Engineer: The target is a nucleoside deaminase from a Candidatus Saccharibacteria bacterium.

Target sequence: MEIQDETFMRAALDVARLSKQNHDVPFGAIIVYKGQIIASAQNSEQREHDVTKHAETNAIAAASEILGRDLSDCTIYATFEPCTMCSGAILYSCLSRVVYGASREDLPHLFRARAIRFQQLADDYGHAPEVVTGVLRDEAMAVFDDYEHPFRVTTALRRAGNDEISDLGLPFSELAAS

Starting minibinder: MPKLTPEELALAEAFEAKQKAMLADYREKHGGGRISDEEIDKLLAFVNDFEERHPKVTAWLRSNQGVTFFRRV

Predicted complex (target, then binder):
């Protein structure tokens, strides 16, 4: 962990809080080039009606407008562990460092366990950026305090035939007993 | 978040248009690829100067836009 990682993660968390205020999923991401934040992005998938508009994909697209296709001299700070889509974008962008705050196991009531995560994707891709996790972990978890609407994740699982988990993340057997 | 007056909204729109124009001009000079570190410094100075002169408008832009470029730590 580099000393400035907490400073940049705080900036990413400020962005996540803005996403929350805008009623999107409370994720924030920033891209740092030579000690400067060149791109800051909220999740905007609800506002833009576009499932690809995650904080990480938005930030990478913005940084690419400045630096082109190769972000190998940049670090991305994401407030939450990148999903499969964003992990692919990170790998394709050649980012040299990936820093994130909270991980799936930190918020199991909101995010299901996954068998294939960033590290497995990076290993398969054949390019392994430096990964730093848990930076400002508790603050990153707290962004989800009082967050009630993970409906998009639950909806996707339901459409894929995963009927054992309710929209609230509870087993259906517990809901039926009430 | 603070509401912008019509004059402040015009400043926000002008700032975004100028930033986009600067970036587009720099990218054209490089065939759409990576702009130079000197050009990045100019964009950074433009954004920092605007933020210093119009902090309310900058905060509004950062809240209302899904993506913003260049930010002081």

Analyst: The structures here are computed, and every effect on binding is a prediction drawn from them, not a measurement.

Engineer: What does V73W do at the binder's C-terminus?

Analyst: It is predicted to be harmful. Valine nestles against the target's Thr7, Phe8 and Ile37, where a helix meets a strand. Tryptophan keeps the helix contacts but loses Ile37, perhaps because it is too bulky to settle there.

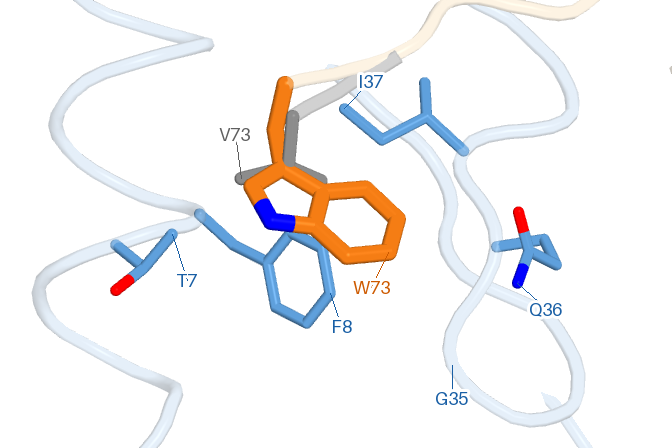
V73W near target Thr7, Phe8 and Ile37, with the old side chain gray, the new one orange and target residues blue. The close-ups each come from a single predicted structure, whose polar contacts are dashed; only those that persist from model to model count as bonds in the text.

Engineer: And D37E, in the binder's second helix?

Analyst: That is predicted to be neutral, so the template, our best design so far, stays. Both acids hydrogen-bond to target Tyr33 and form a salt bridge with Lys34. Glutamate also leans against that lysine, and binder Arg71 swaps a hydrogen bond to target Ala11 for one to Gln36.

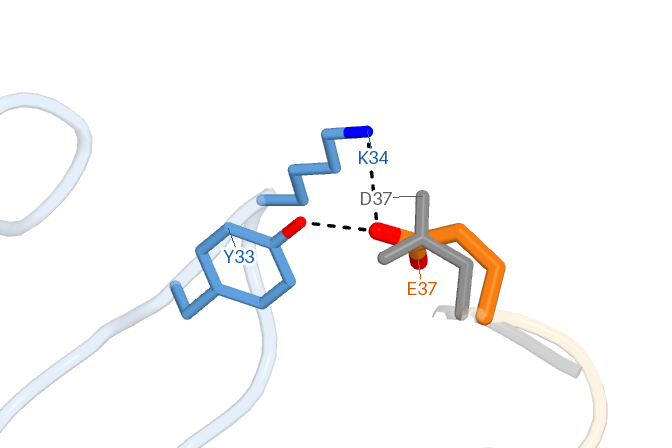
D37E beside target Tyr33 and Lys34.

Engineer: What about V67I, in the binder's strand?

Analyst: It is predicted to be strongly deleterious. Either side chain touches target Asn58, while far away, binder Val73 loses target Thr7. The extra methyl group may crowd a tight site, but the contacts hardly explain so large an effect.

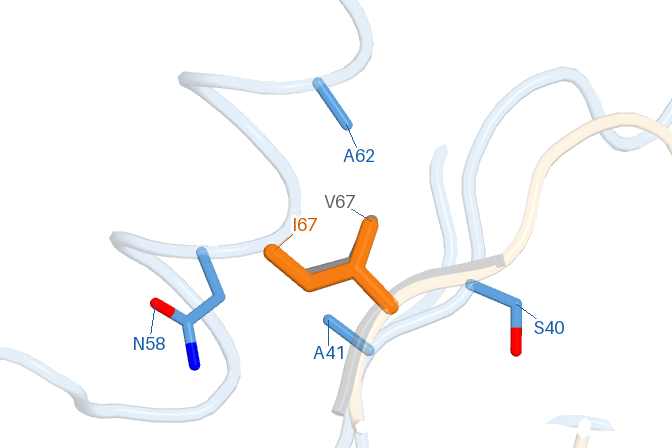
V67I among target Ser40, Ala41, Asn58 and Ala62.

Engineer: How does L23K/V73Y fare?

Analyst: The pair is predicted to be very harmful. In the binder's first helix, position 23 trades hydrophobic contact with target Ile66 for a salt bridge to Glu65. Tyrosine at 73 keeps target Ile37 and reaches Ala11, but leaves Thr7 and Phe8. Binder Phe69 also slips from target Ala62 to Ile38, while binder Phe70 loses its packing and backbone bond with Ile38. Either mutation could be responsible.

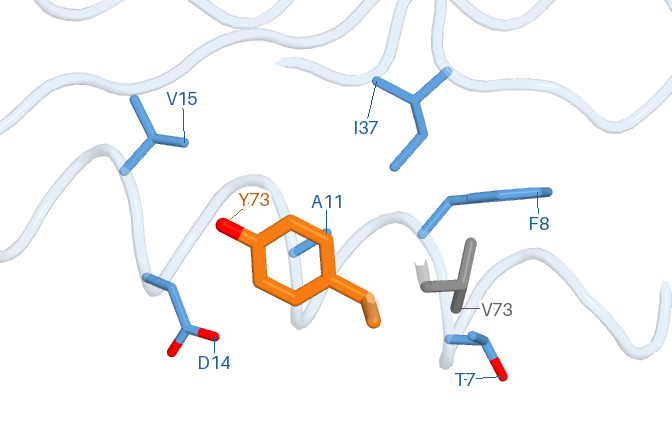
V73Y with target Thr7, Phe8, Ala11 and Ile37.

Engineer: What happens with R34E/S63Q?

Analyst: Together they are predicted to be highly deleterious. Arg34, in a binder loop, hydrogen-bonds to the backbones of target Leu67 and Asp70 and pairs with Asp73. Glutamate loses all that and puts like charges together. Binder Ile35 and Asp37 also lose hydrogen bonds to target Ile66 and Tyr33, respectively. Glutamine, in the binder's third helix, adds bonds to target Gln21, Asn22 and Arg47. I suspect the charge reversal, though this step cannot separate the mutations.

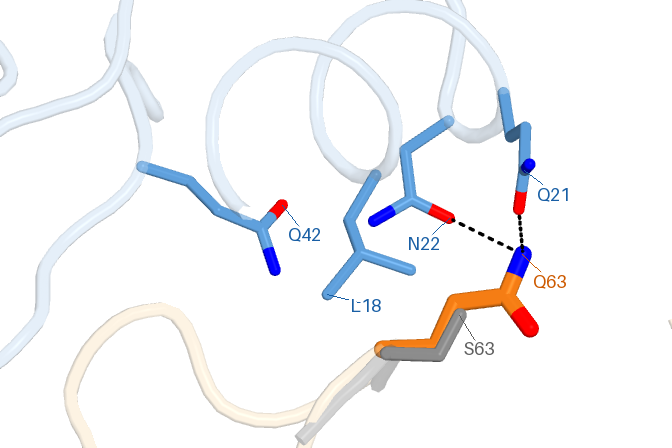
S63Q near target Leu18, Gln21, Asn22 and Gln42.

Engineer: And S63D/V67A?

Analyst: This combination is predicted to be very harmful. The backbone of binder Ser63 bonds to target Asn22 and Gln42; aspartate loses Gln42 and brings a charge against hydrophobic Leu18. Alanine at 67 keeps target Asn58 and adds Ala41, while binder Ile35 loses its backbone bond to target Ile66. The cost cannot be assigned to either mutation.

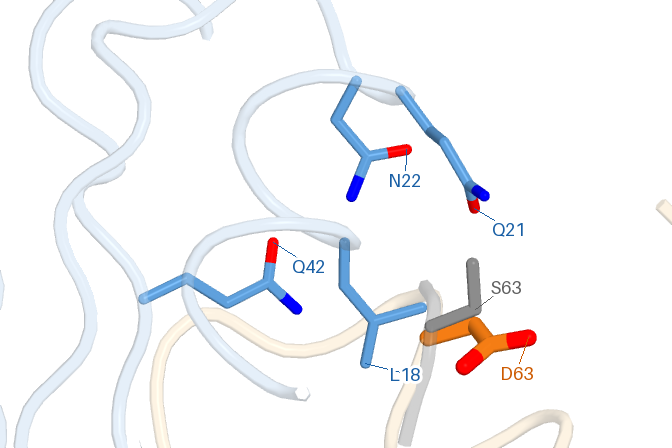
S63D beside target Leu18, Asn22 and Gln42.

Engineer: What comes of I35L/D37E?

Analyst: The pair is predicted to be beneficial and becomes the template. Leucine, in the loop before the binder's second helix, preserves isoleucine's packing and backbone bond with target Ile66. Glutamate still holds target Tyr33 and Lys34. Binder Arg71 gains a bond to target Gln36, and binder Ile40 leaves target Tyr33. Since D37E alone makes no difference, leucine's shape may help, alone or with the glutamate, but the contacts show no clear cause.

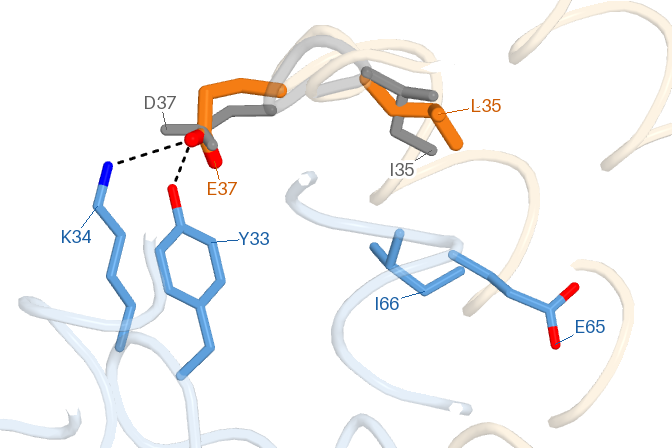
I35L/D37E with target Tyr33, Lys34, Glu65 and Ile66.

Engineer: How does V73F compare with that template?

Analyst: It is predicted to be deleterious. Phenylalanine retains valine's contacts with target Thr7, Phe8 and Ile37 and even adds Ala11, so lost contacts are not the explanation. Taken with tryptophan, it suggests this site prefers a compact side chain to a ring.

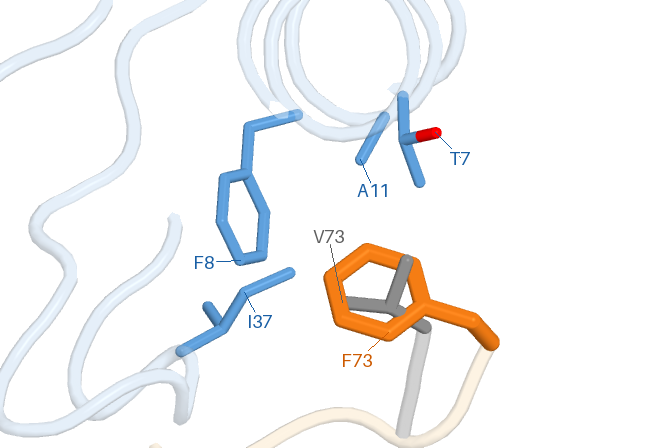
V73F against target Thr7, Phe8, Ala11 and Ile37.

Engineer: What about R34Q?

Analyst: That mutation is predicted to be harmful. Glutamine still touches target Leu67 and finds a hydrogen bond to Tyr33, but gives up the Asp73 salt bridge and the bonds to the Leu67 and Asp70 backbones. This acidic loop seems to want arginine's positive charge and hydrogen-bond donors.

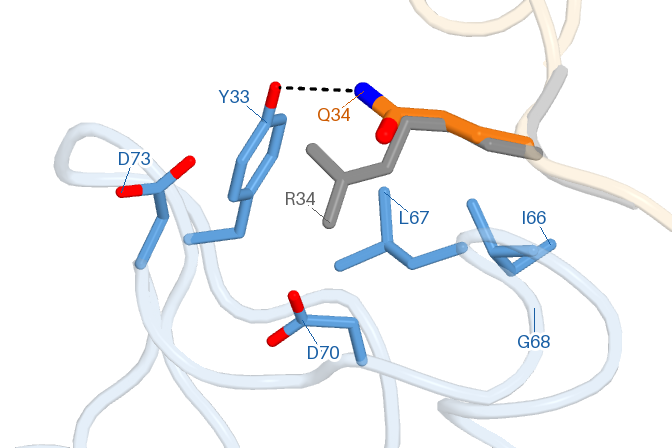
R34Q near target Tyr33, Leu67, Asp70 and Asp73.

Engineer: And S63P?

Analyst: Proline there is predicted to be severely deleterious. Like aspartate, it meets target Leu18 and keeps the backbone bond to Asn22 while losing the one to Gln42. Its ring restricts the backbone and removes the amide hydrogen, which may distort this part of the helix.

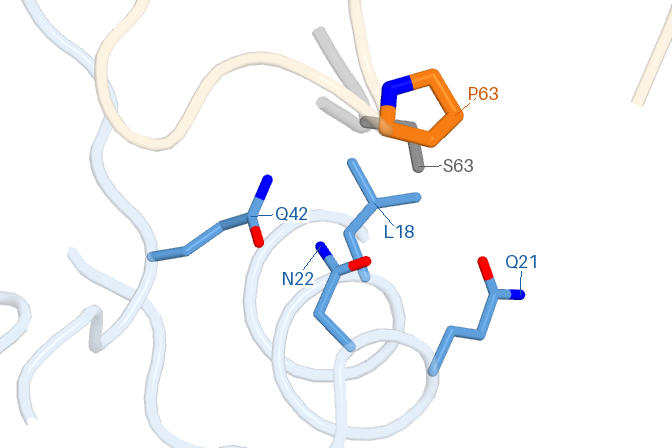
S63P beside target Leu18, Asn22 and Gln42.

Engineer: What does L44M do in the binder's second helix?

Analyst: It is predicted to be helpful, and the template now carries it along with I35L/D37E. Both residues rest against Gln36 on a target strand, and binder Arg71 loses its bond to that glutamine. Flexible, unbranched methionine may fit the surface better, though no new contact accounts for the gain.

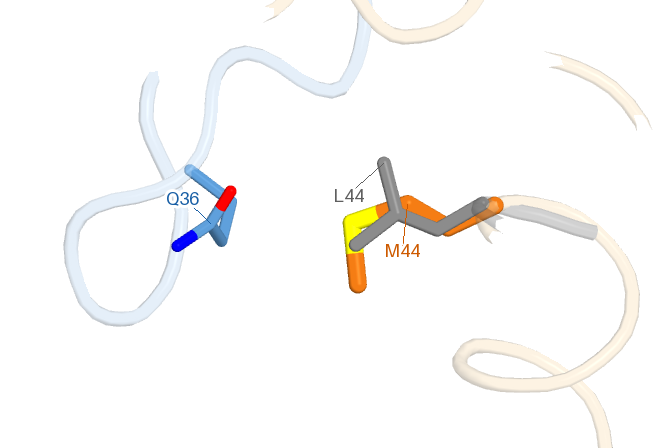
L44M next to target Gln36.

Engineer: How about I40A/T68I?

Analyst: These are predicted to be very harmful, and no reliable bound arrangement emerges, so the new contacts are unknown. In the template, Ile40 of the binder's second helix covers target Ile66, and binder Thr68 pairs backbones with target Ser40. Alanine could leave a gap, or isoleucine could disturb the strand pairing, but neither is tested alone.

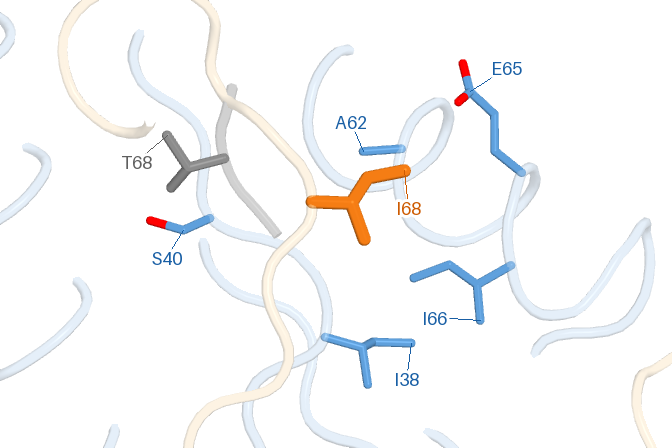
T68I with target Ile38, Ser40, Ala62 and Ile66.

Engineer: What is the effect of L23E?

Analyst: It is predicted to be strongly deleterious. In the current template, binder Leu23 lies against target Glu65. Glutamate touches target Ile66 but sits close to Glu65's negative charge. That repulsion probably outweighs a new salt bridge from binder Lys20 to the same residue.

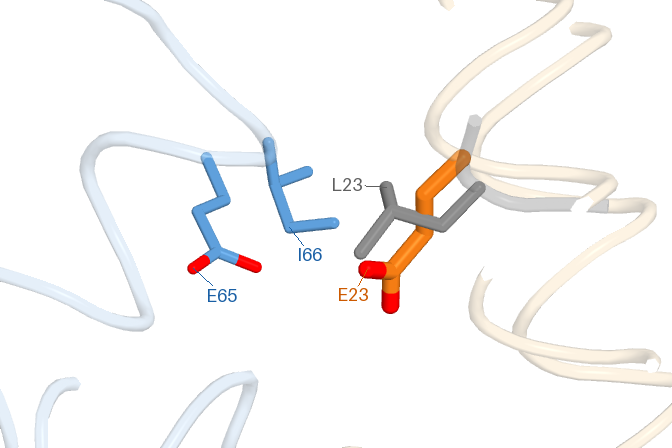
L23E near target Glu65 and Ile66.

Engineer: And R62D, in the binder's third helix?

Analyst: This one is predicted to be neutral, leaving the template unchanged. Position 62 bonds to target Gln42 through its backbone, which aspartate does too. Elsewhere, binder Val67 leaves target Asn58, and binder Arg71 loses its salt bridge to target Asp14, while Arg71's backbone bond to target Ile37 passes to binder Phe70. Those shifts carry no evident net cost.

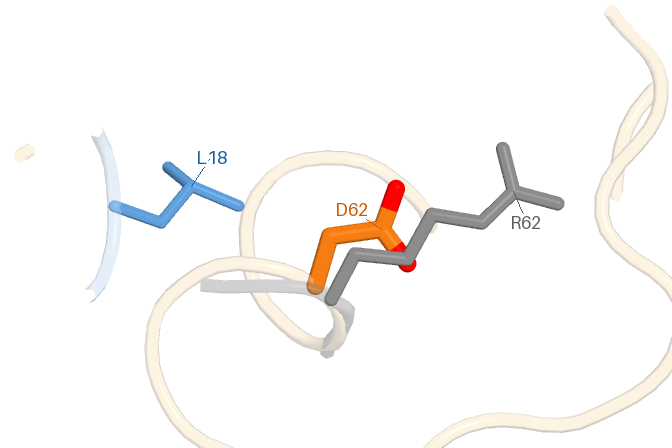
R62D near target Leu18.

Engineer: What about K3E?

Analyst: It is predicted to be harmless, with no gain to carry forward. Neither residue in the binder's N-terminal loop makes lasting contact with the target, which likely explains why the charge matters little.

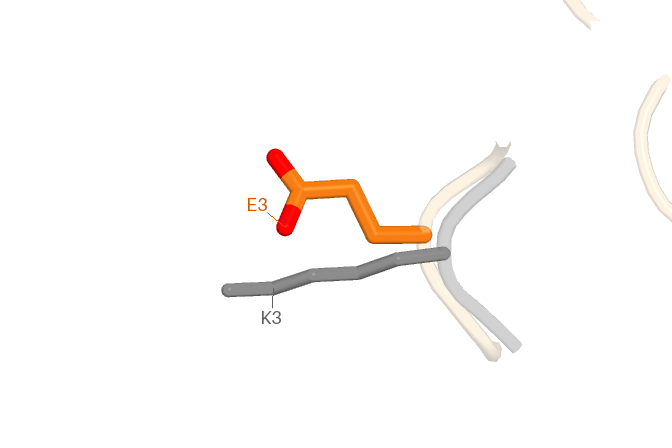
K3E, with no target residue near enough to draw.

Engineer: How does N48F do?

Analyst: The mutation is predicted to be neutral and is not kept. Asparagine, in the binder's second helix, has no stable target partner. Phenylalanine reaches target Gln36, and binder Arg71 regains its bond there. A ring against a polar side chain may simply add little.

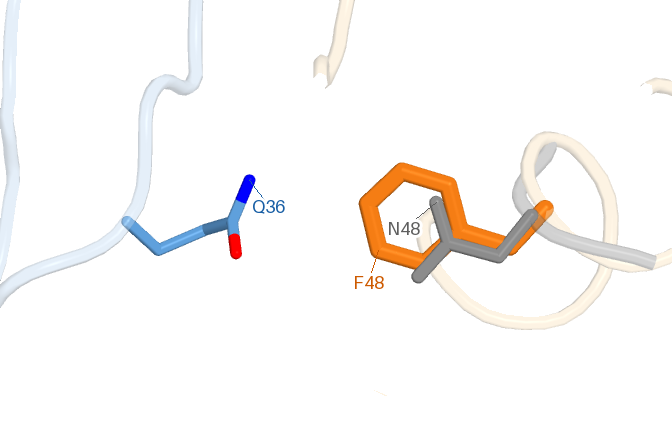
N48F beside target Gln36.

Engineer: What happens with F69Y/F70H?

Analyst: The pair is predicted to be highly harmful. Tyrosine, in the binder's strand, keeps phenylalanine's contacts with target Ala62 and Ile66 and adds hydrogen bonds to Glu65 and the Ala39 backbone. Histidine, just past the strand, still touches target Ile38 but loses the backbone bond to it and the contact with Ile66. More polar rings may suit this hydrophobic patch poorly, though their separate effects are unknown.

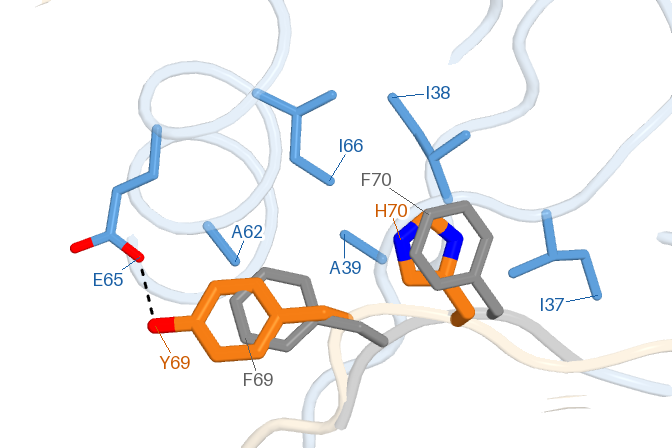
F69Y/F70H among target Ile38, Ala39, Ala62, Glu65 and Ile66.

Engineer: And S63A?

Analyst: Alanine is predicted to be harmless, and the template keeps serine. The backbone bonds to target Asn22 and Gln42 survive, so the hydroxyl appears dispensable. Beside the other variants here, this suggests a need for a small residue that leaves the backbone undisturbed.

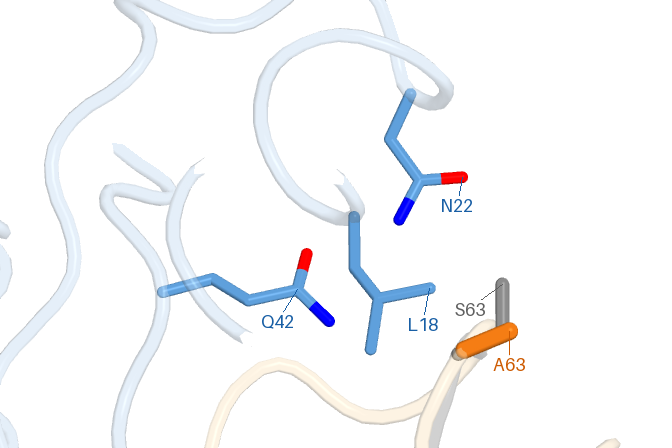
S63A with target Leu18, Asn22 and Gln42.

Engineer: Which design is best overall?

Analyst: The one carrying I35L/D37E/L44M. It is predicted to bind better than the starting design, and its interface is modeled with confidence.

Its sequence is: MPKLTPEELALAEAFEAKQKAMLADYREKHGGGRLSEEEIDKLMAFVNDFEERHPKVTAWLRSNQGVTFFRRV

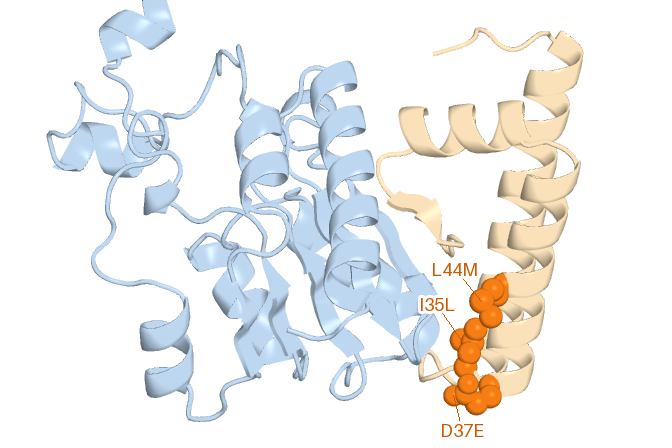
The final complex, with the target pale blue, the binder pale orange and side chains changed from the start as orange spheres.

Engineer: So what does this target want from a binder?

Analyst: The predictions favor backbone pairing along its strands, with binder Gly66, Thr68, Phe70 and Arg71 meeting target Gln42, Ser40, Ile38 and Ile37, respectively. Around that, they favor hydrophobic cover for target Ile66 from binder Leu35, Ile40, Phe69 and Phe70, with methionine at binder position 44 against target Gln36.

Charge should complement the target: binder Arg34 facing target Asp73, and an acid at binder position 37 facing target Tyr33 and Lys34. Beside target Glu65, binder position 23 does best with leucine. Compact side chains are favored elsewhere on the binder, namely valine at 67 and 73 and serine or alanine at 63, while positions 3, 48 and 62 tolerate the changes tried.

On the binder, the predictions argue against an acid at 23, losing arginine at 34, proline at 63, isoleucine at 67, aromatic rings at 73, and making both rings at 69 and 70 more polar. They give no reason to seek extra contacts at the expense of fit or backbone pairing.